Mutations in a minibinder directed at a bacterial ACT domain-containing protein

The target is a bacterial ACT domain-containing protein, and the sequence used may represent only one domain of it. The site consists mainly of strands, bordered by loops and helices.

Target sequence: MGVSQISVFIESRPGHMSRVLESFNEARVSVRGYSASDTGDYGIVRFIVDDPDKALSVLEQMGAAATKTEVLCLRLADKPGELARIMGIMARNNINVVYSYSLISTYIAISVKDLKAAEDILRGEPVELIEQSDLVGYFDSVEAQGNAPEEGR

Starting design, a helical minibinder of 89 residues: SDEELDALVERDIVVPERAKRQAGGKPPQRALNAFLTEIANGRADVLREALGDEEAEEALEELEEAAAEGIDAFIKKLEKLLRRLRRRR

Predicted structure:
Amino acid sequence: MGVSQISVFIESRPGHMSRVLESFNEARVSVRGYSASDTGDYGIVRFIVDDPDKALSVLEQMGAAATKTEVLCLRLADKPGELARIMGIMARNNINVVYSYSLISTYIAISVKDLKAAEDILRGEPVELIEQSDLVGYFDSVEAQGNAPEEGR
Amino acid sequence: SDEELDALVERDIVVPERAKRQAGGKPPQRALNAFLTEIANGRADVLREALGDEEAEEALEELEEAAAEGIDAFIKKLEKLLRRLRRRR
């Protein structure tokens, strides 16, 4: 369960992220969230996308080391106290958060060591678990609506 | 599940030849360890299901030890693990 995350081990150079994003766009891969950790000359960039297997294939063709893994994805309502509430639920259930980051929408990605165990515990908690099929790509949405204008005003 | 195991074996870990040549230099150990953590985390349940608890833990420890030696050693251990997993499907 959970959602797929694509992690890329990269050199920290100007333009590298832009090139990756352009390649995803050309392949019609919609980025739904990302997180970059940069420690100087190298770093890890993490992506949540609508089509993880295609994203991984694009990165392989670019010559990048990458992996697809599973992370928790929960709805993070945009109201005071929601992040604290969710992290409190993780803590009282002894779920160790390896890292976390917000997505472009009102979701949060959370890396844990044992995803199935965490999901089983969280089904008893007042949280909304998000699945990969919930992450609809921009290209699919726009084409389904025909001549809809671009998002935003 | 068998689908998760198939994906892991065939698609979910990508280390192209260019990435192996990067190891010829000395990337920061912290960055390499972070990437190896991504490979190991989130897979514990798939490996335990395929190999049993003890073998899965041993495999992850071997990968971690190999990462400390260098990316060439890590790639060799990873390929050995993937061949072992292919036999189990």
């Amino acid at each position: 369960m959970g959602v797929s995350q694509i992690s890329v081990f990269i050199e920290s150079r100007p333009g590298h992220m832009s090139r990756v994003l352009e390649s995803f766009n050309e392949a019609r891969v919609s980025v739904r969230g990302y997180s970059a950790s940069d420690t100087g000359d190298y770093g890890i960039v993490r992506f949540i996308v609508d089509d993880p297997d295609k994203a991984l294939s694009v990165l392989e063709q670019m010559g990048a080391a990458a992996t697809k893994t599973e992370v928790l994805c929960l709805r993070l309502a945009d109201k005071p106290g929601e992040l604290a509430r969710i992290m409190g639920i993780m803590a009282r259930n002894n779920i160790n958060v390896v890292y976390s980051y917000s997505l472009i929408s009102t979701y949060i990605a959370i890396s844990v060591k044992d995803l199935k165990a965490a999901e089983d515990i969280l089904r008893g908690e007042p949280v909304e678990l998000i699945e990969q099929s919930d992450l609809v790509g921009y290209f699919d949405s726009v084409e389904a609506q025909g001549n809809a204008p671009e998002e935003g005003r | 599940s068998d689908e998760e195991l198939d994906a892991l074996v065939e698609r979910d870990i990508v280390v192209p030849e260019r990435a192996k040549r990067q190891a010829g230099g000395k990337p920061p150990q912290r960055a390499l360890n972070a990437f190896l953590t991504e490979i190991a985390n989130g897979r514990a349940d798939v490996l335990r299901e395929a190999l049993g608890d003890e073998e899965a833990e041993e495999a992850l420890e071997e990968l971690e030890e190999a990462a400390a030696e260098g990316i060439d050693a890590f790639i060799k251990k990873l390929e050995k693990l993937l061949r072992r997993l292919r036999r189990r499907r």

All structures and outcomes come from computed models of the complex and their scored interfaces, not from measurement. Initially, binder Phe35 in helix 2 rests on target Phe9, Ile44, Ala65 and Ala66, while binder Glu38 meets a polar cluster formed by target Gln5, Ser7, Arg46 and Tyr99. Each candidate is made by mutating the best design so far and is compared with it.

1. K80R changes a lysine in binder helix 4 that has no stable contact with the target. The score is essentially unchanged, and the starting design is retained. Arg80 also stays clear of the target, which probably explains why this conservative exchange matters little.

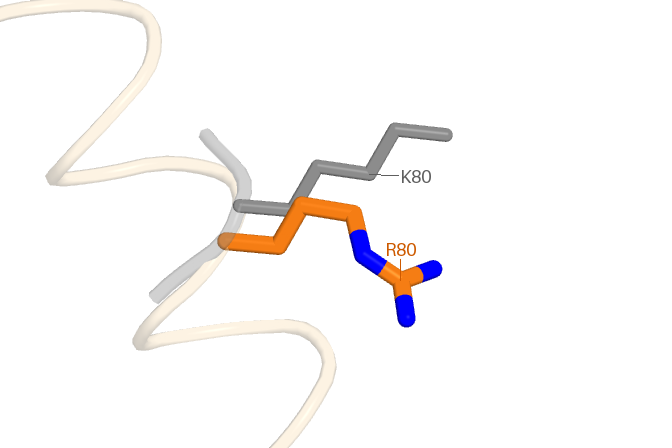
K80R, with the old side chain gray and the new orange; target residues, blue in other close-ups, are too distant to appear. Each close-up shows one of several predicted models, with close polar atoms joined by dashes; a bond that most other predictions lack is treated as absent in the text.

2. R11K/L32F/E38L replaces Glu38, which hydrogen-bonds to target Gln5, Ser7 and Tyr99 and pairs with Arg46. Binder Arg11 only grazes target Asp53 and Leu56, as binder Leu32 does target Phe9. The predicted effect is strongly negative. No reliable binding arrangement emerges. Leucine cannot reproduce the carboxylate's polar bonds, a plausible cause, although the mutations are not separated.

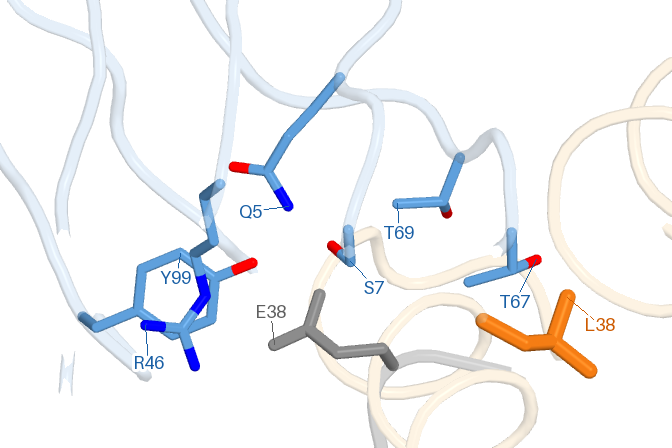
E38L beside target Gln5, Ser7, Arg46 and Tyr99.

3. R18V/F35S/E38G alters Arg18, which hydrogen-bonds to the backbone of target Met62, along with Phe35 on the hydrophobic patch and Glu38 at the polar cluster. This candidate is far inferior by the score. Its placement is uncertain, perhaps because serine and glycine leave both parts of the site unfilled.

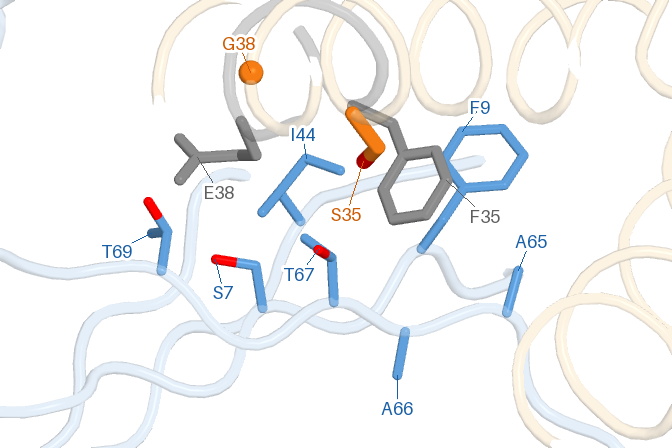
F35S/E38G near target Ser7, Phe9, Ile44 and Ala65.

4. R18D/P27E puts acidic residues in place of Arg18, the partner of target Met62, and loop residue Pro27, which rests against target Tyr42. The predicted effect is neutral, and neither mutation is kept. Asp18 has no lasting contact, and Glu27 lies near the like charge of target Asp41. Both original contacts therefore seem dispensable in this design.

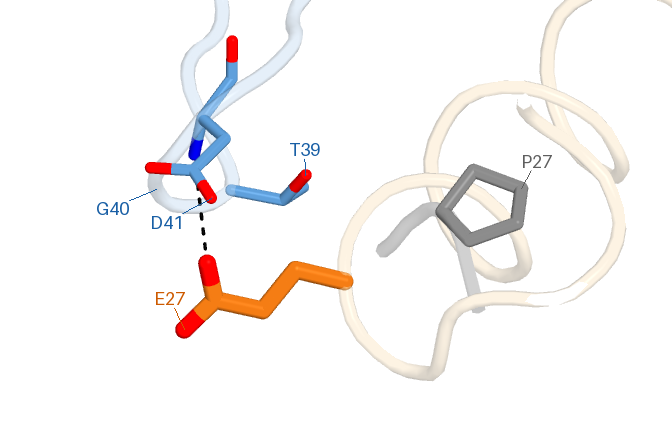
P27E beside target Thr39, Gly40 and Asp41.

5. E4H/R30L/E38R changes Glu4, in marginal contact with target Met1 and Lys116; Arg30, which lies against target Thr39; and Glu38, paired with target Arg46. By the score, the result is much inferior. The binder cannot be placed with confidence. Repulsion between Arg38 and target Arg46 is a likely contributor.

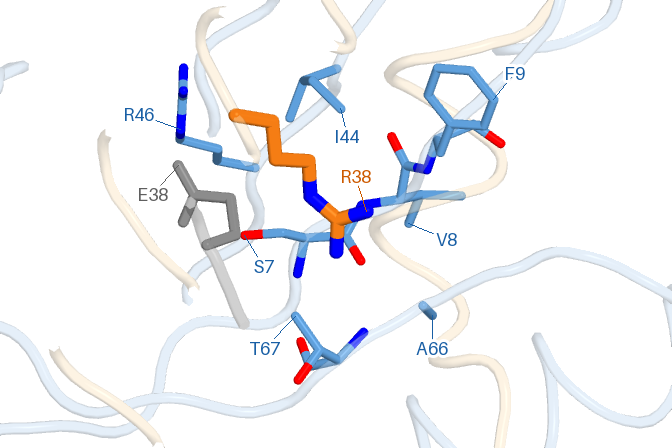
E38R near target Ser7, Phe9, Ile44 and Arg46.

6. E4D/A31D/F35G shortens the peripheral Glu4 and replaces two helix 2 residues: Ala31, against target Phe9 and Tyr42, and Phe35 on the hydrophobic patch. The predicted effect is negative. The model gives no dependable pose. Burying a charge beside aromatic rings and removing a large nonpolar side chain could each be responsible.

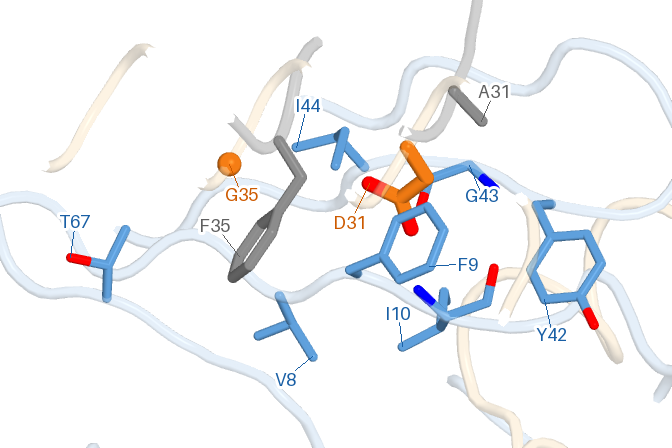
A31D/F35G near target Phe9, Tyr42 and Ile44.

7. N41R lengthens a helix 2 residue that has a backbone hydrogen bond with target Thr69. The candidate is superior by the score and becomes the best design so far. Arg41 only brushes target Thr69 and Val98, but the pose shifts: binder Val15 and Arg18 settle onto target Ala65, while binder Asp12 loses its backbone bonds to target Thr67 and Lys68. The gain may come from this repositioning more than from arginine's own contacts.

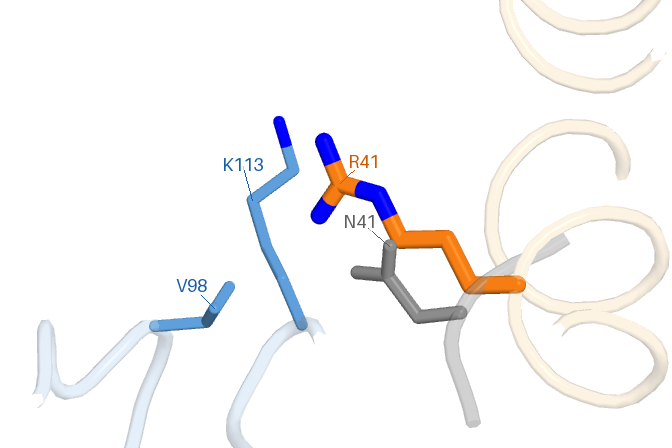
N41R with target Val98 and Lys113.

8. I39L/R41A changes Ile39, which rests on target Thr67, and Arg41, in light contact with target Thr69 and Val98. A large negative effect is predicted. The complex has no well-defined arrangement, and the modest contacts of the old residues do not readily explain so large a loss.

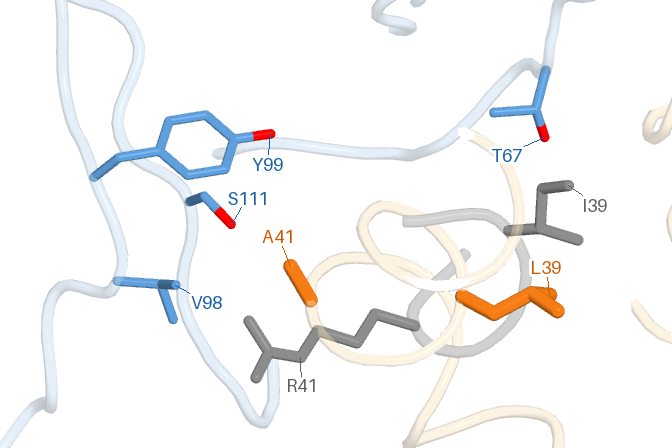
I39L/R41A with target Thr67, Val98, Tyr99 and Ser111.

9. E17R/Q22I/E38D replaces Glu17, which lacks a stable contact; Gln22, which has a backbone hydrogen bond with target Tyr42; and Glu38, now bonded to target Ser7, Tyr99 and Arg46. The predicted effect is positive, and all three are carried forward. Ile22 keeps the backbone bond and adds packing against target Phe9, Tyr42 and Ala65. Asp38 preserves the salt bridge and bonds to target Gln5, Ser7 and Thr69, while binder Arg17 remains free. Added nonpolar contact and a closer-fitting acid may both contribute.

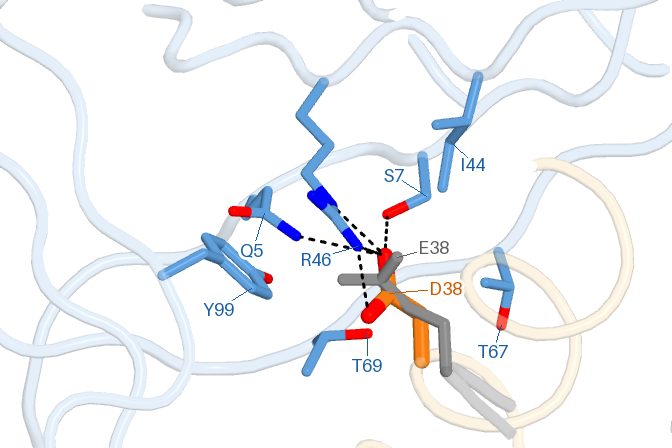
E38D among target Gln5, Ser7, Arg46, Thr69 and Tyr99.

10. L32I/D38E exchanges Leu32, packed against target Phe9, for its isomer and restores the longer acid at the polar cluster. The candidate is far inferior by the score. Ile32 still meets target Phe9. Glu38 retains target Ser7 and Arg46 but loses the bonds to Gln5 and Thr69, and binder Ala31 and Ala34 lose contact with target Gly43 and Ile44, respectively. The longer acid may hold helix 2 away, though the β-branched isoleucine could also disturb it.

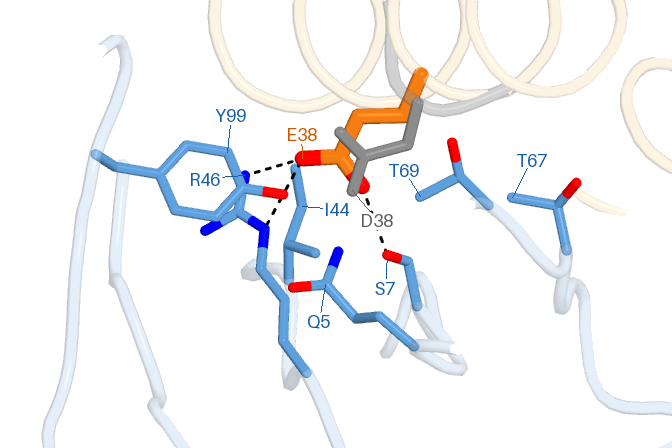
D38E among target Gln5, Ser7, Ile44, Arg46 and Thr69.

11. P16A/A23L alters helix 1, where Pro16 now has no stable contact and Ala23 touches target Phe9 and has a backbone bond with target Tyr42. The predicted effect is strongly positive, and both mutations are kept. Leu23 retains that bond and packs against the tyrosine. Ala16 has no steady partner, but binder Val15 regains target Ala65. Better coverage of the aromatic ring and a more regular helix without proline are both plausible reasons.

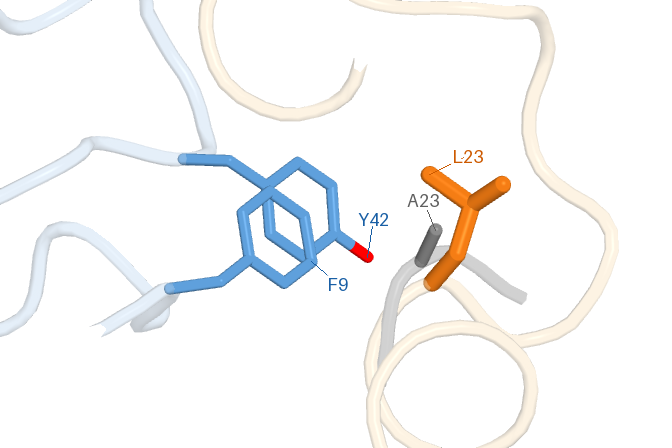
A23L with target Phe9 and Tyr42.

12. R11I/D12N/D38Y replaces Arg11, salt-bridged to target Glu60; Asp12, which skims target Thr67; and Asp38, bonded to target Ser7, Arg46 and Thr69. This combination is markedly inferior by the score. No trustworthy pose is obtained. Two salt-bridging residues are removed, and tyrosine is probably too bulky for the space that aspartate occupies.

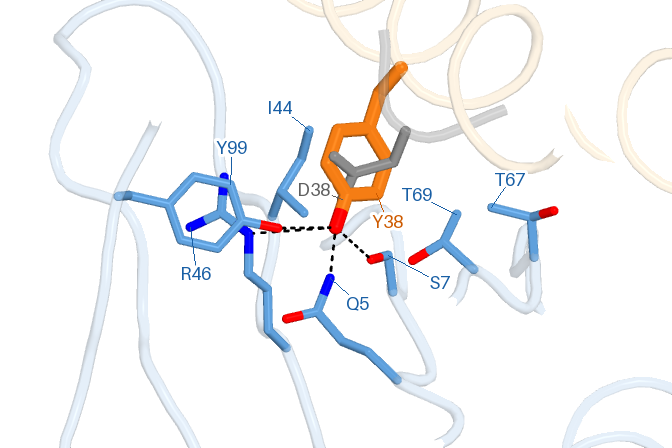
D38Y beside target Gln5, Ser7, Arg46 and Tyr99.

13. F35N/R41T changes Phe35, which spans target Ser7 to Phe9 and Ala65 to Thr67, and Arg41, now against target Val98. The predicted effect is large and negative. Asn35 touches target Phe9 and Ile44 and hydrogen-bonds to Arg46, and binder Thr41 bonds to target Thr69. However, binder Ile22 and Leu23 lose their backbone bonds with target Tyr42. The new polar bonds apparently cannot make up for these and the broad aromatic contact.

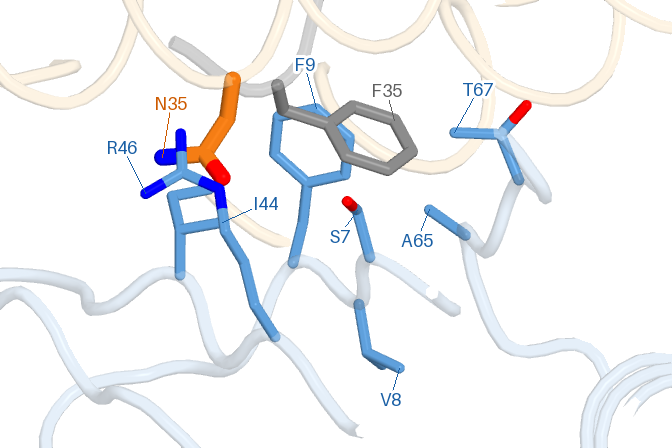
F35N with target Ser7, Phe9, Ile44, Arg46 and Ala65.

14. V15A/R41I trims Val15, which contacts target Ala65, and puts a nonpolar residue in place of Arg41 at target Val98. Superior by the score, this candidate becomes the best design so far. Ala15 lightly touches target Ala65 and Ala66, and Ile41 skirts a surface including target Thr69, Val98 and Lys113. Binder Arg11 gains packing with target Leu56, and binder Arg18 with target Glu60. Alanine may let helix 1 settle closer, while isoleucine may help by removing a positive charge near the lysine.

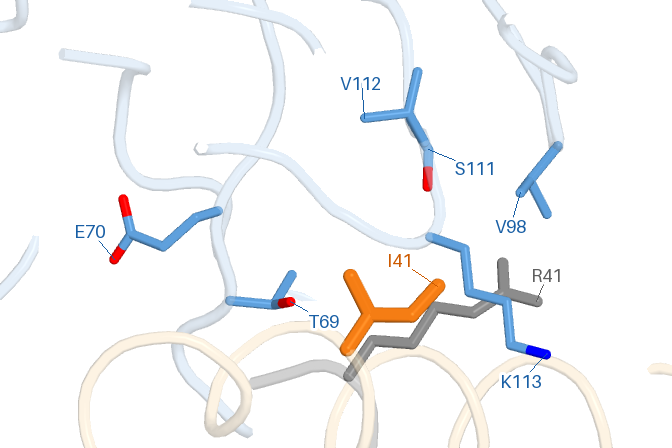
R41I near target Thr69, Val98, Val112 and Lys113.

15. E64V replaces a helix 3 glutamate that forms a salt bridge with target Lys113. The predicted effect is negligible, and the mutation is not adopted. Val64 has no persistent contact, suggesting that the bridge adds little, as is common for exposed ion pairs.

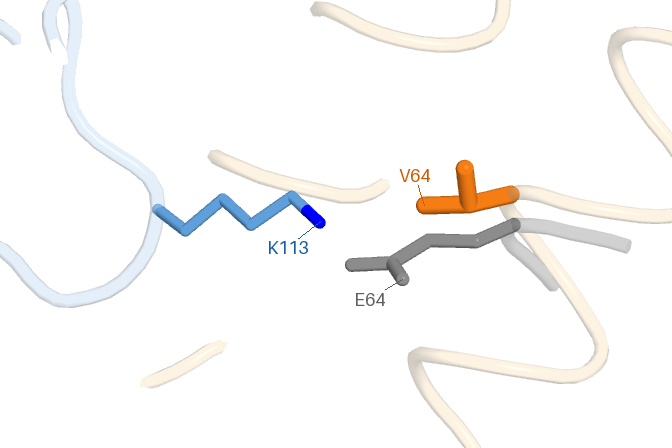
E64V with target Lys113.

16. I39L/I41V makes conservative changes to Ile39, on target Thr67, and Ile41, loosely set near target Val98. The score stays about level, and both isoleucines remain. Leu39 keeps the same partner, and Val41 grazes target Thr69, Val112 and Lys113. This tolerance of leucine hints that R41A drove the loss in candidate 8, although the surrounding sequence differs.

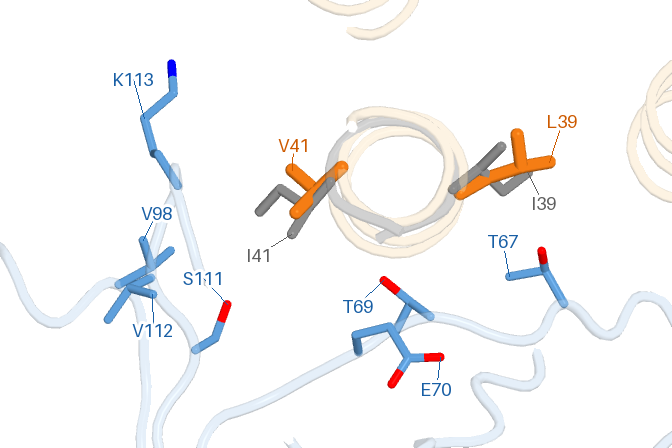
I39L/I41V near target Thr67, Thr69, Val98 and Lys113.

17. L32I/D38E/E64L changes Leu32 on target Phe9, Asp38 in the polar cluster, and Glu64, paired with target Lys113. A strongly negative effect is predicted. Ile32 keeps its contact and Glu38 most of its bonds, except that to target Tyr99, while Leu64 scarcely reaches the lysine. Binder Lys26 loses its salt bridge to target Asp41, and binder Ala34 again leaves target Ile44. Candidates 10 and 15 point to L32I/D38E as the likely cause, without distinguishing between the two mutations.

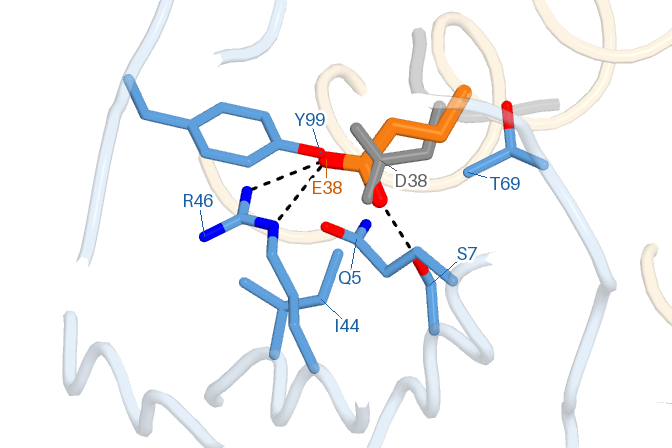
D38E with target Gln5, Ser7, Ile44, Arg46 and Tyr99.

The best design overall is candidate 14, which carries V15A/P16A/E17R/Q22I/A23L/E38D/N41I. It is far superior to the starting design by the score, and its interface is predicted with confidence.

Final sequence: SDEELDALVERDIVAARRAKRILGGKPPQRALNAFLTDIAIGRADVLREALGDEEAEEALEELEEAAAEGIDAFIKKLEKLLRRLRRRR

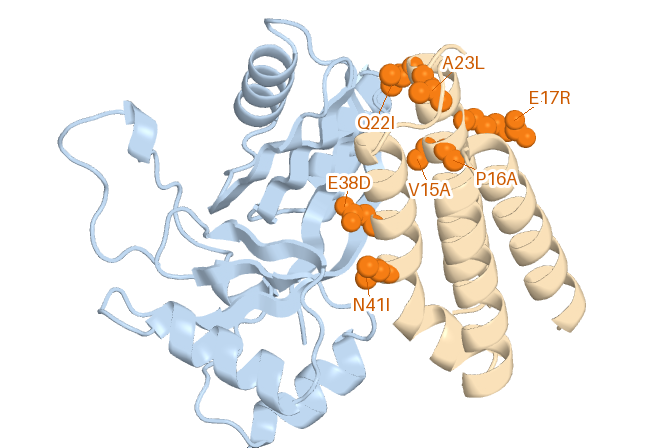
The final complex, with the target pale blue, the binder pale orange and side chains that differ from the start as orange spheres.

The predictions favor two anchors on binder helix 2: a large aromatic residue, Phe35, lying between target Phe9 and Ala65 to Thr67, and a carboxylate at position 38 facing target Gln5, Ser7, Arg46 and Tyr99. Asp38 with Leu32 is preferred to Glu38 with Ile32, and small residues at binder positions 31 and 34 sit close against the target. In helix 1, the favored combinations place aliphatic side chains at positions 22 and 23, around target Phe9 and Tyr42, and alanines at 15 and 16, though none of these is tested alone. Binder position 39 accepts isoleucine or leucine, and position 41 isoleucine or valine, while the salt bridge from position 64 appears optional.

The predictions disfavor every candidate that removes the acid at position 38 or puts a small or polar residue at position 35. These mutations always come with others, but the consistent pattern makes them the clearest changes to avoid.